# Substitutions in a nanobody against a DUF3106 protein

The target is a DUF3106 domain-containing protein from Craterilacuibacter.

Target sequence: MTRRLLLCICLYALQASAGTPASPDWNELAEHERQLLAPLARDWNRYSAPKKQDMLALVPDGVTLPPAKRARLQSKLKRWAELTPAQRQLARQNWRKLQAMSPAQQQYWRQQHTPGSLAPR

Starting nanobody, numbered sequentially along the chain: QVQLVESGGGLVQAGGSLRLSCAASGFTLSKYDTWWYRQAPGKEREWVAAILVQLFELWYADSVKGRFTISRDNAKNTVYLQMNSLKPEDTAVYYCNVNPVRRSGRVARYWGQGTQVTVSA

Backbone model:
């Protein structure tokens, strides 16, 4: 085969879509998205479009994380995927309240929290 | 219309400080994660700090931990990166990144133009 034919074969690797679909199946995700979402791979295609979009919003854009940070992000993504929409909304409200507090107020609030709270540190 | 505007870059001597801003319009920043990335000439883009609202975490790359602080002012719809004890290796174009819109069930990732930070010896 000539060099011209080899270059033509390389053009077969075109992507099927320029944009991210509203409800992308697992095989339509970018490689870095699949790496971070790997704990959800089994269930991904059964998620609703809004749930897929919520999870995709958490994925960093195209950069490598250290292994320990990647593993911790993956664990949190799995836990986050198990929450209901109402639970996620409550967690966001608590995060906003905590972010408005001073460091001293945050410490006091954490001392009064029970284990297993979704409130951010 | 969604827009992100970085500012606050410039030339600073080693050991100095700089505060970058990422002002958002057309959406509410507090609903989404915000990342600061940087890219030096001839190097890959790397993340340096993040507010992970959905996961309730603040993240820093090891190279900037203890020197950089990410924060958000919800009233101004603006995320900041306070950079202290700057080193020549912090020289880069700094970008903020968010996933600001989930209309129609699709998350759109958005990048600003970036702001140049130059740290002289």

All structures and binding outcomes here are computational estimates, and none has been measured.

## CDR3 and CDR2 against the target's helices

The first variant changes glycine 105 to leucine in CDR3. Its predicted engagement of the target is comparable to that of the parent sequence, the best design so far. Gly105 only grazes the target's Gln53, whereas leucine rests against both Gln53 and Leu56 in a shifted pose. A hydrophobic side chain can add contact without a net benefit, and the substitution is not kept.

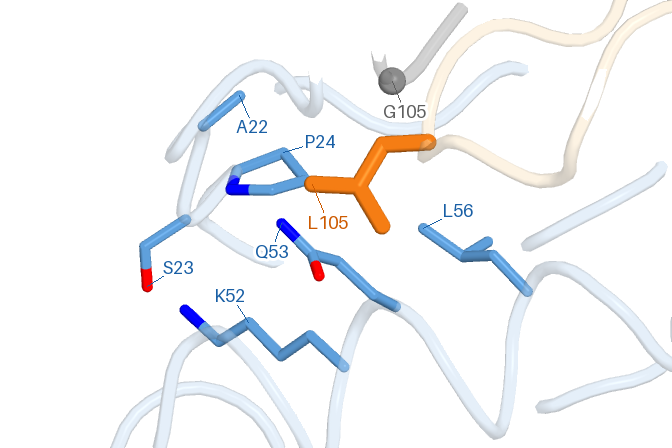
Glycine 105 to leucine near the target's Gln53 and Leu56, with the old binder laid onto the new pose, the old residue gray, the new one orange and target residues blue. Only one of the repeated predictions is pictured each time, with dashes for its possible hydrogen bonds; a bond that most other predictions lack is treated as absent in the text.

The next variant changes leucine 55 to tryptophan in CDR2, and the modelled interaction loses strength. Leu55 lies against the target's Leu73 and Lys76, whose long carbon chain offers a nonpolar surface. With tryptophan, no reliable pose emerges. The large indole ring may fit poorly here, though there are no dependable contacts to confirm this.

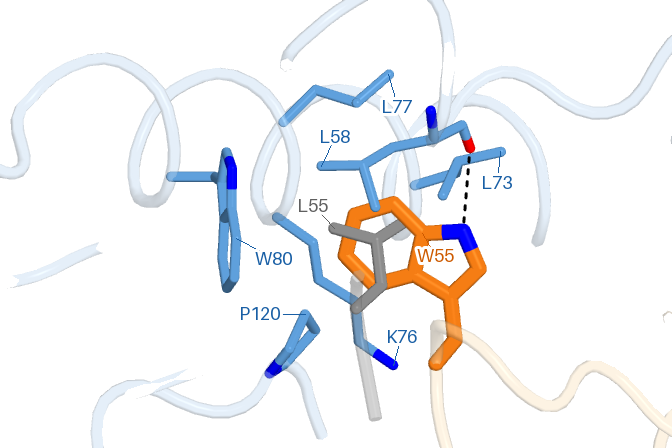
Leucine 55 to tryptophan, with the target's Leu73, Lys76, Leu77 and Trp80.

Changing leucine 55 to lysine is predicted to disfavor complex formation relative to the parent sequence. Again the binder finds no convincing placement. Lysine would put a positive charge beside the target's Lys76 and hydrophobic Leu73, a plausible mismatch with both. Leu55 stays.

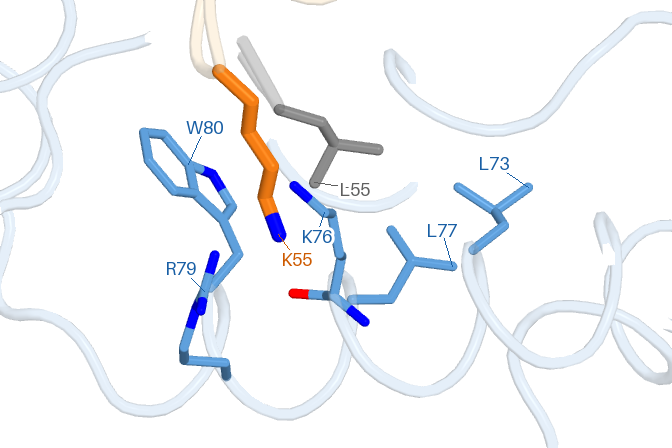
Leucine 55 to lysine, laid onto the earlier design's pose, near the target's Leu73, Lys76 and Trp80.

Leucine 58 to phenylalanine, also in CDR2, neither helps nor hurts computed binding. The leucine has no consistent target contact, and the aromatic ring merely brushes the target's Arg110. The pose moves, and the binder's Arg72 gains a hydrogen bond to the target's Gln99. The position seems too peripheral for extra bulk to pay, and the parent sequence stands.

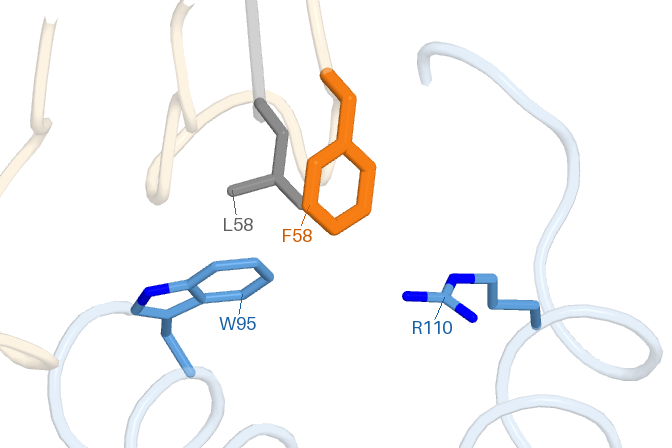
Leucine 58 to phenylalanine, with the target's Trp95 and Arg110.

A CDR3 variant combines arginine 106 to serine with valine 107 to isoleucine. Predicted engagement is about level with the parent sequence. Serine gives up the arginine's contact with the target's Thr20, and neither residue at 107 holds a steady contact. In the altered pose, the binder's Asn99 hydrogen-bonds to the backbone of target Val59, and the backbone of binder Arg103 to target Gln53. Gains and losses may cancel, and neither substitution is retained.

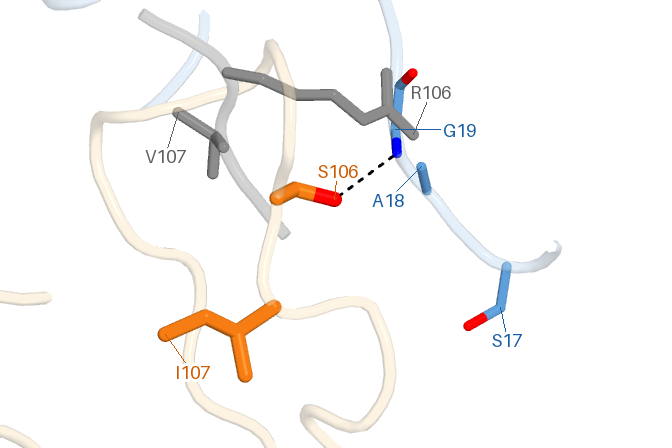
Arginine 106 to serine and valine 107 to isoleucine, with the old binder laid onto the new pose, near the target's Ser17, Ala18 and Gly19.

## The surface around the target's Trp95, Arg72 and Lys76

The next variant pairs lysine 31 to arginine in CDR1 with valine 53 to threonine in CDR2. The modelled interaction gains strength. Position 31 has no lasting contact before or after, while threonine, shaped like valine but bearing a hydroxyl, still leans on the target's Trp95. The pose shifts so that the binder's Leu55 also reaches the target's Leu77 and Trp80. This added hydrophobic burial may explain the gain, but neither substitution can be credited alone. Both enter the parent sequence.

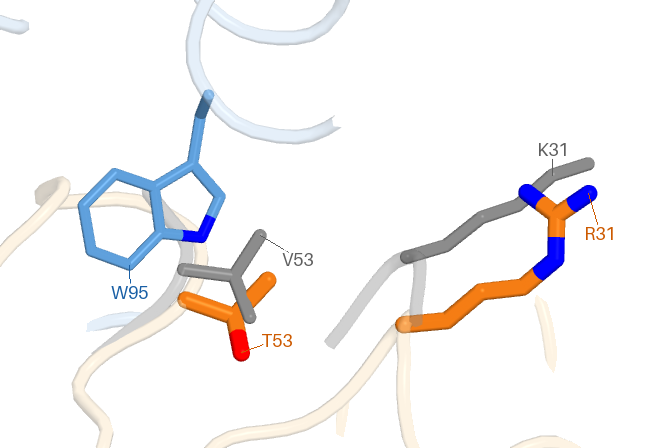
Lysine 31 to arginine and valine 53 to threonine, with the target's Trp95.

Isoleucine 51 to threonine, in CDR2, is expected to disfavor complex formation. In the current parent sequence, Ile51 sits against the target's Trp95, a contact the smaller, more polar threonine does not sustain. The binder repositions, and its Leu55 loses the target's Leu77. Isoleucine probably helps support the loop's packing, and it remains.

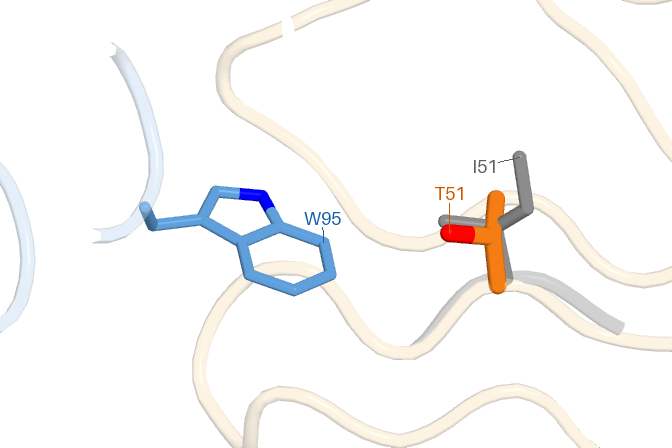
Isoleucine 51 to threonine, with the target's Trp95.

Glutamate 57 to aspartate, in CDR2, helps predicted binding. Glu57 packs against the target's Arg72 and Lys76 and forms salt bridges with both. Aspartate, one methylene shorter, keeps the Arg72 bridge and the packing on Lys76. As the pose adjusts, binder Trp59 settles against target Arg72, and binder Arg109 hydrogen-bonds to the backbone of target Val59. The shorter acid may let neighboring residues seat better while still complementing this basic patch. Asp57 is carried forward.

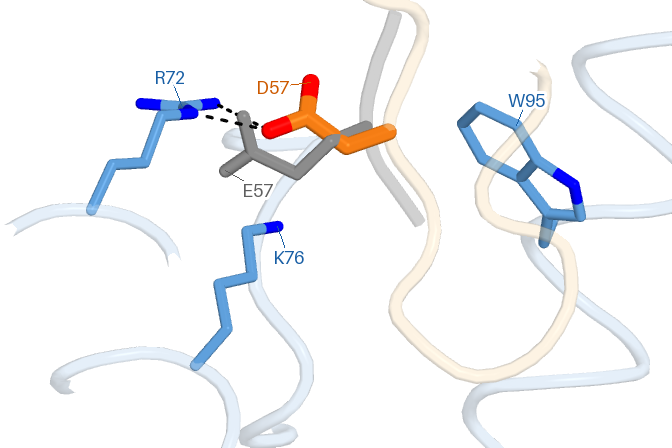
Glutamate 57 to aspartate, with the target's Arg72 and Lys76.

## The CDR2 tip and the CDR3 edge

Leucine 55 to phenylalanine comes together with arginine 102 to lysine in CDR3. Predicted engagement falls below that of the parent sequence. Leu55 by now contacts the target's Lys76, Leu77 and Trp80, and hydrogen-bonds to Lys76 through its backbone. Phenylalanine additionally reaches target Leu58 and Leu73 but lacks that hydrogen bond, while Lys102 lets go of target Gln53.

The shifted pose gains contacts, including a salt bridge from binder Asp57 to target Lys76. It also loses several, including the hydrogen bond from binder Trp47 to the backbone of target Thr64. The two substitutions' effects cannot be separated, and both are dropped.

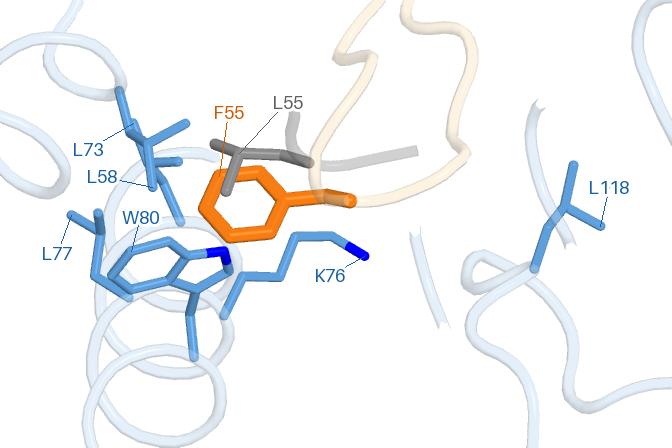
Leucine 55 to phenylalanine, with the target's Leu58, Leu73, Lys76, Leu77 and Trp80.

With glycine 105 to tyrosine, the computed interaction weakens. Gly105 lightly touches the target's Pro21, Ala22 and Leu56. Tyrosine packs against Leu56, the pose moves, and binder Asp57 bridges to target Lys76. These contacts do not explain the decline. Since leucine was tolerated here in an earlier parent sequence, the larger, stiffer ring may be harder to accommodate. Glycine stays.

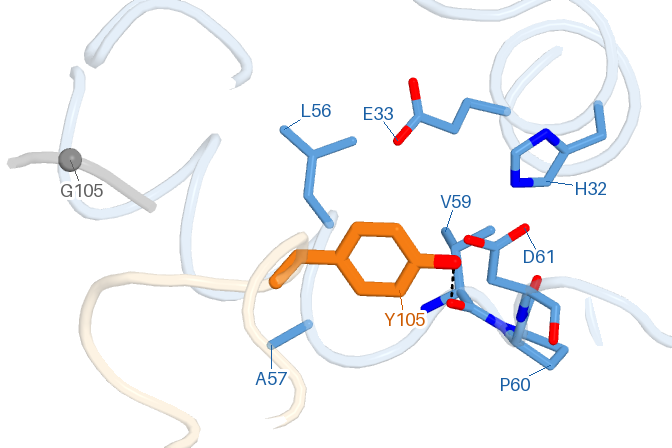
Glycine 105 to tyrosine, with the old binder laid onto the new pose, near the target's Glu33, Leu56 and Val59.

Leucine 55 to serine is predicted to disfavor complex formation strongly, and it is discarded. No trustworthy pose remains. A small polar side chain presumably cannot cover the nonpolar surface that leucine meets on the target's Lys76, Leu77 and Trp80. Taken with the bulky and charged replacements, this suggests a site suited to a medium-sized aliphatic residue.

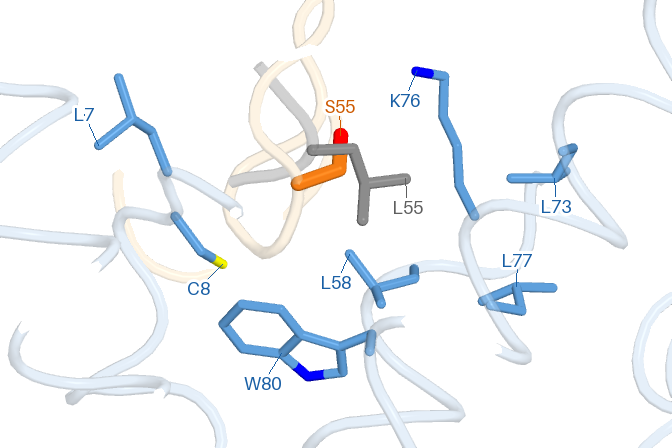
Leucine 55 to serine, with the target's Leu73, Lys76, Leu77 and Trp80.

Arginine 102 to serine improves modelled binding. Arg102 rests on the target's Gln53, whereas serine makes no regular contact. In the new pose, binder Trp35 meets target Leu65, and salt bridges form from binder Asp57 to target Lys76 and from binder Arg109 to target Glu33. Binder Trp47 loses its hydrogen bond to the target's Thr64 backbone, and binder Leu58 leaves target Trp95. The benefit looks indirect: removing a long, charged side chain may let CDR3 settle more favorably. Ser102 joins the parent sequence.

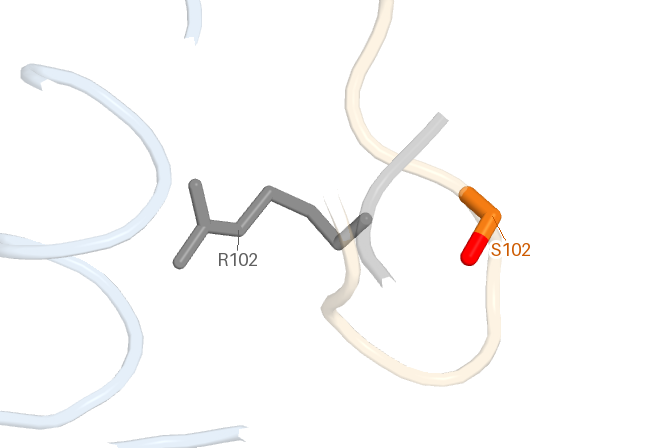
Arginine 102 to serine, with the old binder laid onto the new pose and no target residue close enough to be drawn.

## CDR1 and CDR2 near the target's Leu58 and Trp95

Aspartate 33 to asparagine, in CDR1, reduces predicted engagement. Asp33 just skims the target's Leu58, and its neutral counterpart is similarly loose against target Asp54, Ala57 and Leu58. The pose changes, with binder Gln54 trading target Leu58 for Asp54 and binder Trp35 losing target Pro60 and Leu65. New contacts from binder Leu55 and Leu58 apparently do not compensate. Asp33 may help position its neighbors, and it is retained.

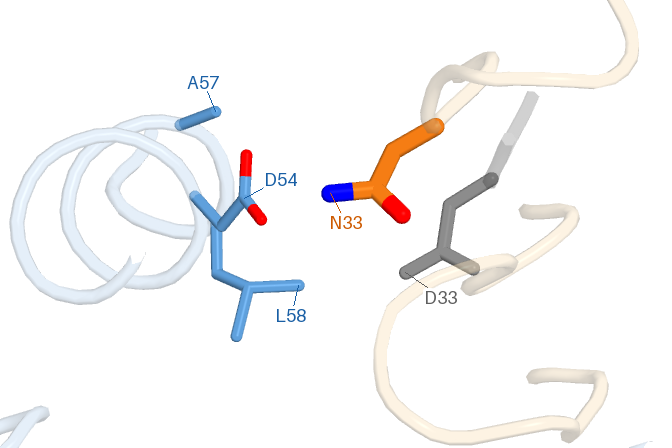
Aspartate 33 to asparagine, with the target's Asp54, Ala57 and Leu58.

With glutamine 54 to valine, in CDR2, the modelled interaction loses a great deal of strength. Gln54 lies against the target's Leu58, while the short, branched valine only grazes target Trp80. Binder Leu55 gains target Leu77 as the pose shifts, but three binder tryptophans lose interactions with the target: Trp35 with Leu65, Trp59 with Arg72, and Trp111 its hydrogen bond to Asp61. Reach and loop shape seem to matter more here than hydrophobicity, so Gln54 stays.

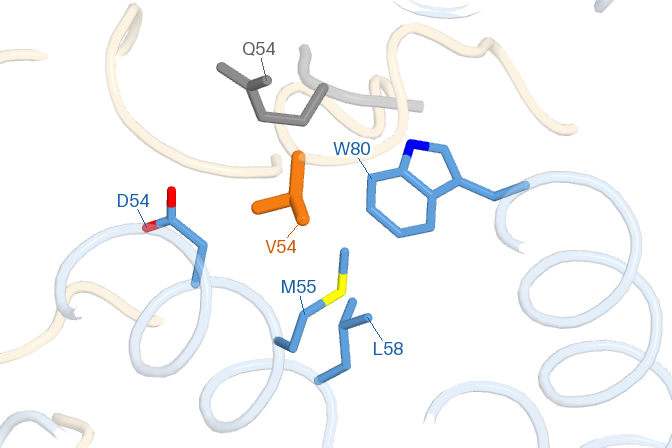
Glutamine 54 to valine, with the target's Asp54, Leu58 and Trp80.

Phenylalanine 56 to glycine, in CDR2, is predicted to favor complex formation over the parent sequence. Phe56 contacts the target's Ala91, Trp95 and Leu118, while glycine keeps only a faint touch on Trp95. The pose holds, binder Trp35 gains target Leu73, and binder Asn97 hydrogen-bonds to the backbone of target Asp61. Lost aromatic packing would not itself explain an improvement, but glycine's backbone freedom may relax the CDR2 turn. The substitution is kept.

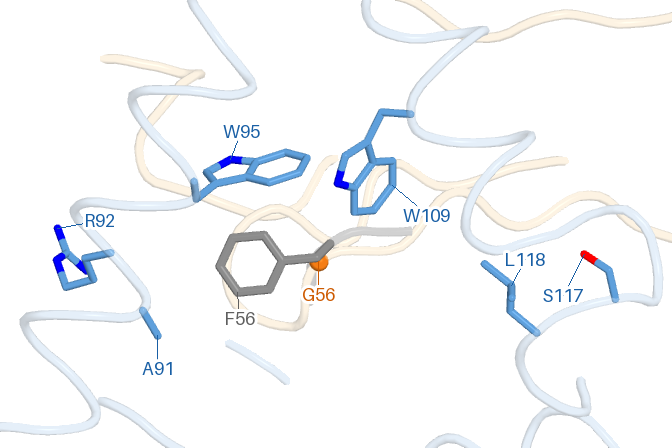
Phenylalanine 56 to glycine, with the target's Ala91, Trp95 and Leu118.

## The whole interface

The best design carries lysine 31 to arginine, valine 53 to threonine, phenylalanine 56 to glycine, glutamate 57 to aspartate and arginine 102 to serine. Its predicted binding is far better than the starting nanobody's, and its interface is modelled with confidence.

Final sequence: QVQLVESGGGLVQAGGSLRLSCAASGFTLSRYDTWWYRQAPGKEREWVAAILTQLGDLWYADSVKGRFTISRDNAKNTVYLQMNSLKPEDTAVYYCNVNPVSRSGRVARYWGQGTQVTVSA

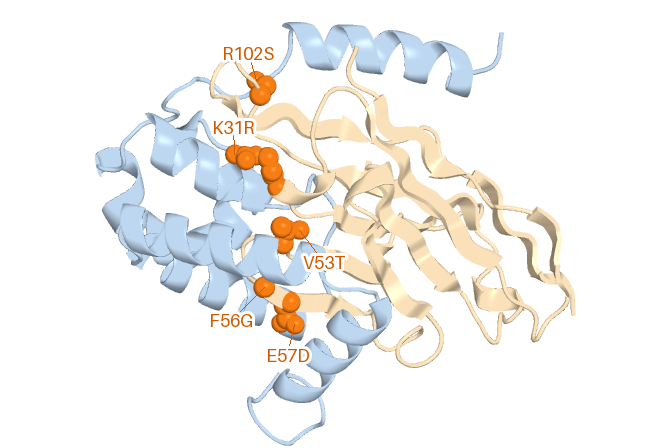
The final complex, with the target pale blue, the binder pale orange and side chains that differ from the start as orange spheres.

The predictions favor a binder whose CDR2 fits the target's helical surface of nonpolar and basic residues. They prefer leucine at binder position 55, against target Leu58, Lys76 and Trp80, and glutamine at 54, against Leu58 and Trp80. A short acid at 57 pairs with target Arg72, Lys76 and Arg121, while aromatic Trp59 lies along target Lys69, Arg72, Leu73 and Lys76.

The target's loop from Val59 to Pro66 forms the other main contact. Binder Trp35, Tyr37, Arg45 and Trp47 cover its nonpolar residues, and binder Asn97 and Trp111 hydrogen-bond to its Asp61. Binder Arg109 adds hydrogen bonds to the target backbone and a salt bridge to Glu33. Most of these positions were never varied, so their importance is inferred from contacts.

The predictions also favor small residues at binder positions 56 and 102, and keeping Asp33 and Ile51. They argue against tryptophan, lysine or serine at 55, valine at 54 and tyrosine at 105. Added bulk at the margins brings no predicted gain, so a substitution is best judged by how the whole interface settles around it.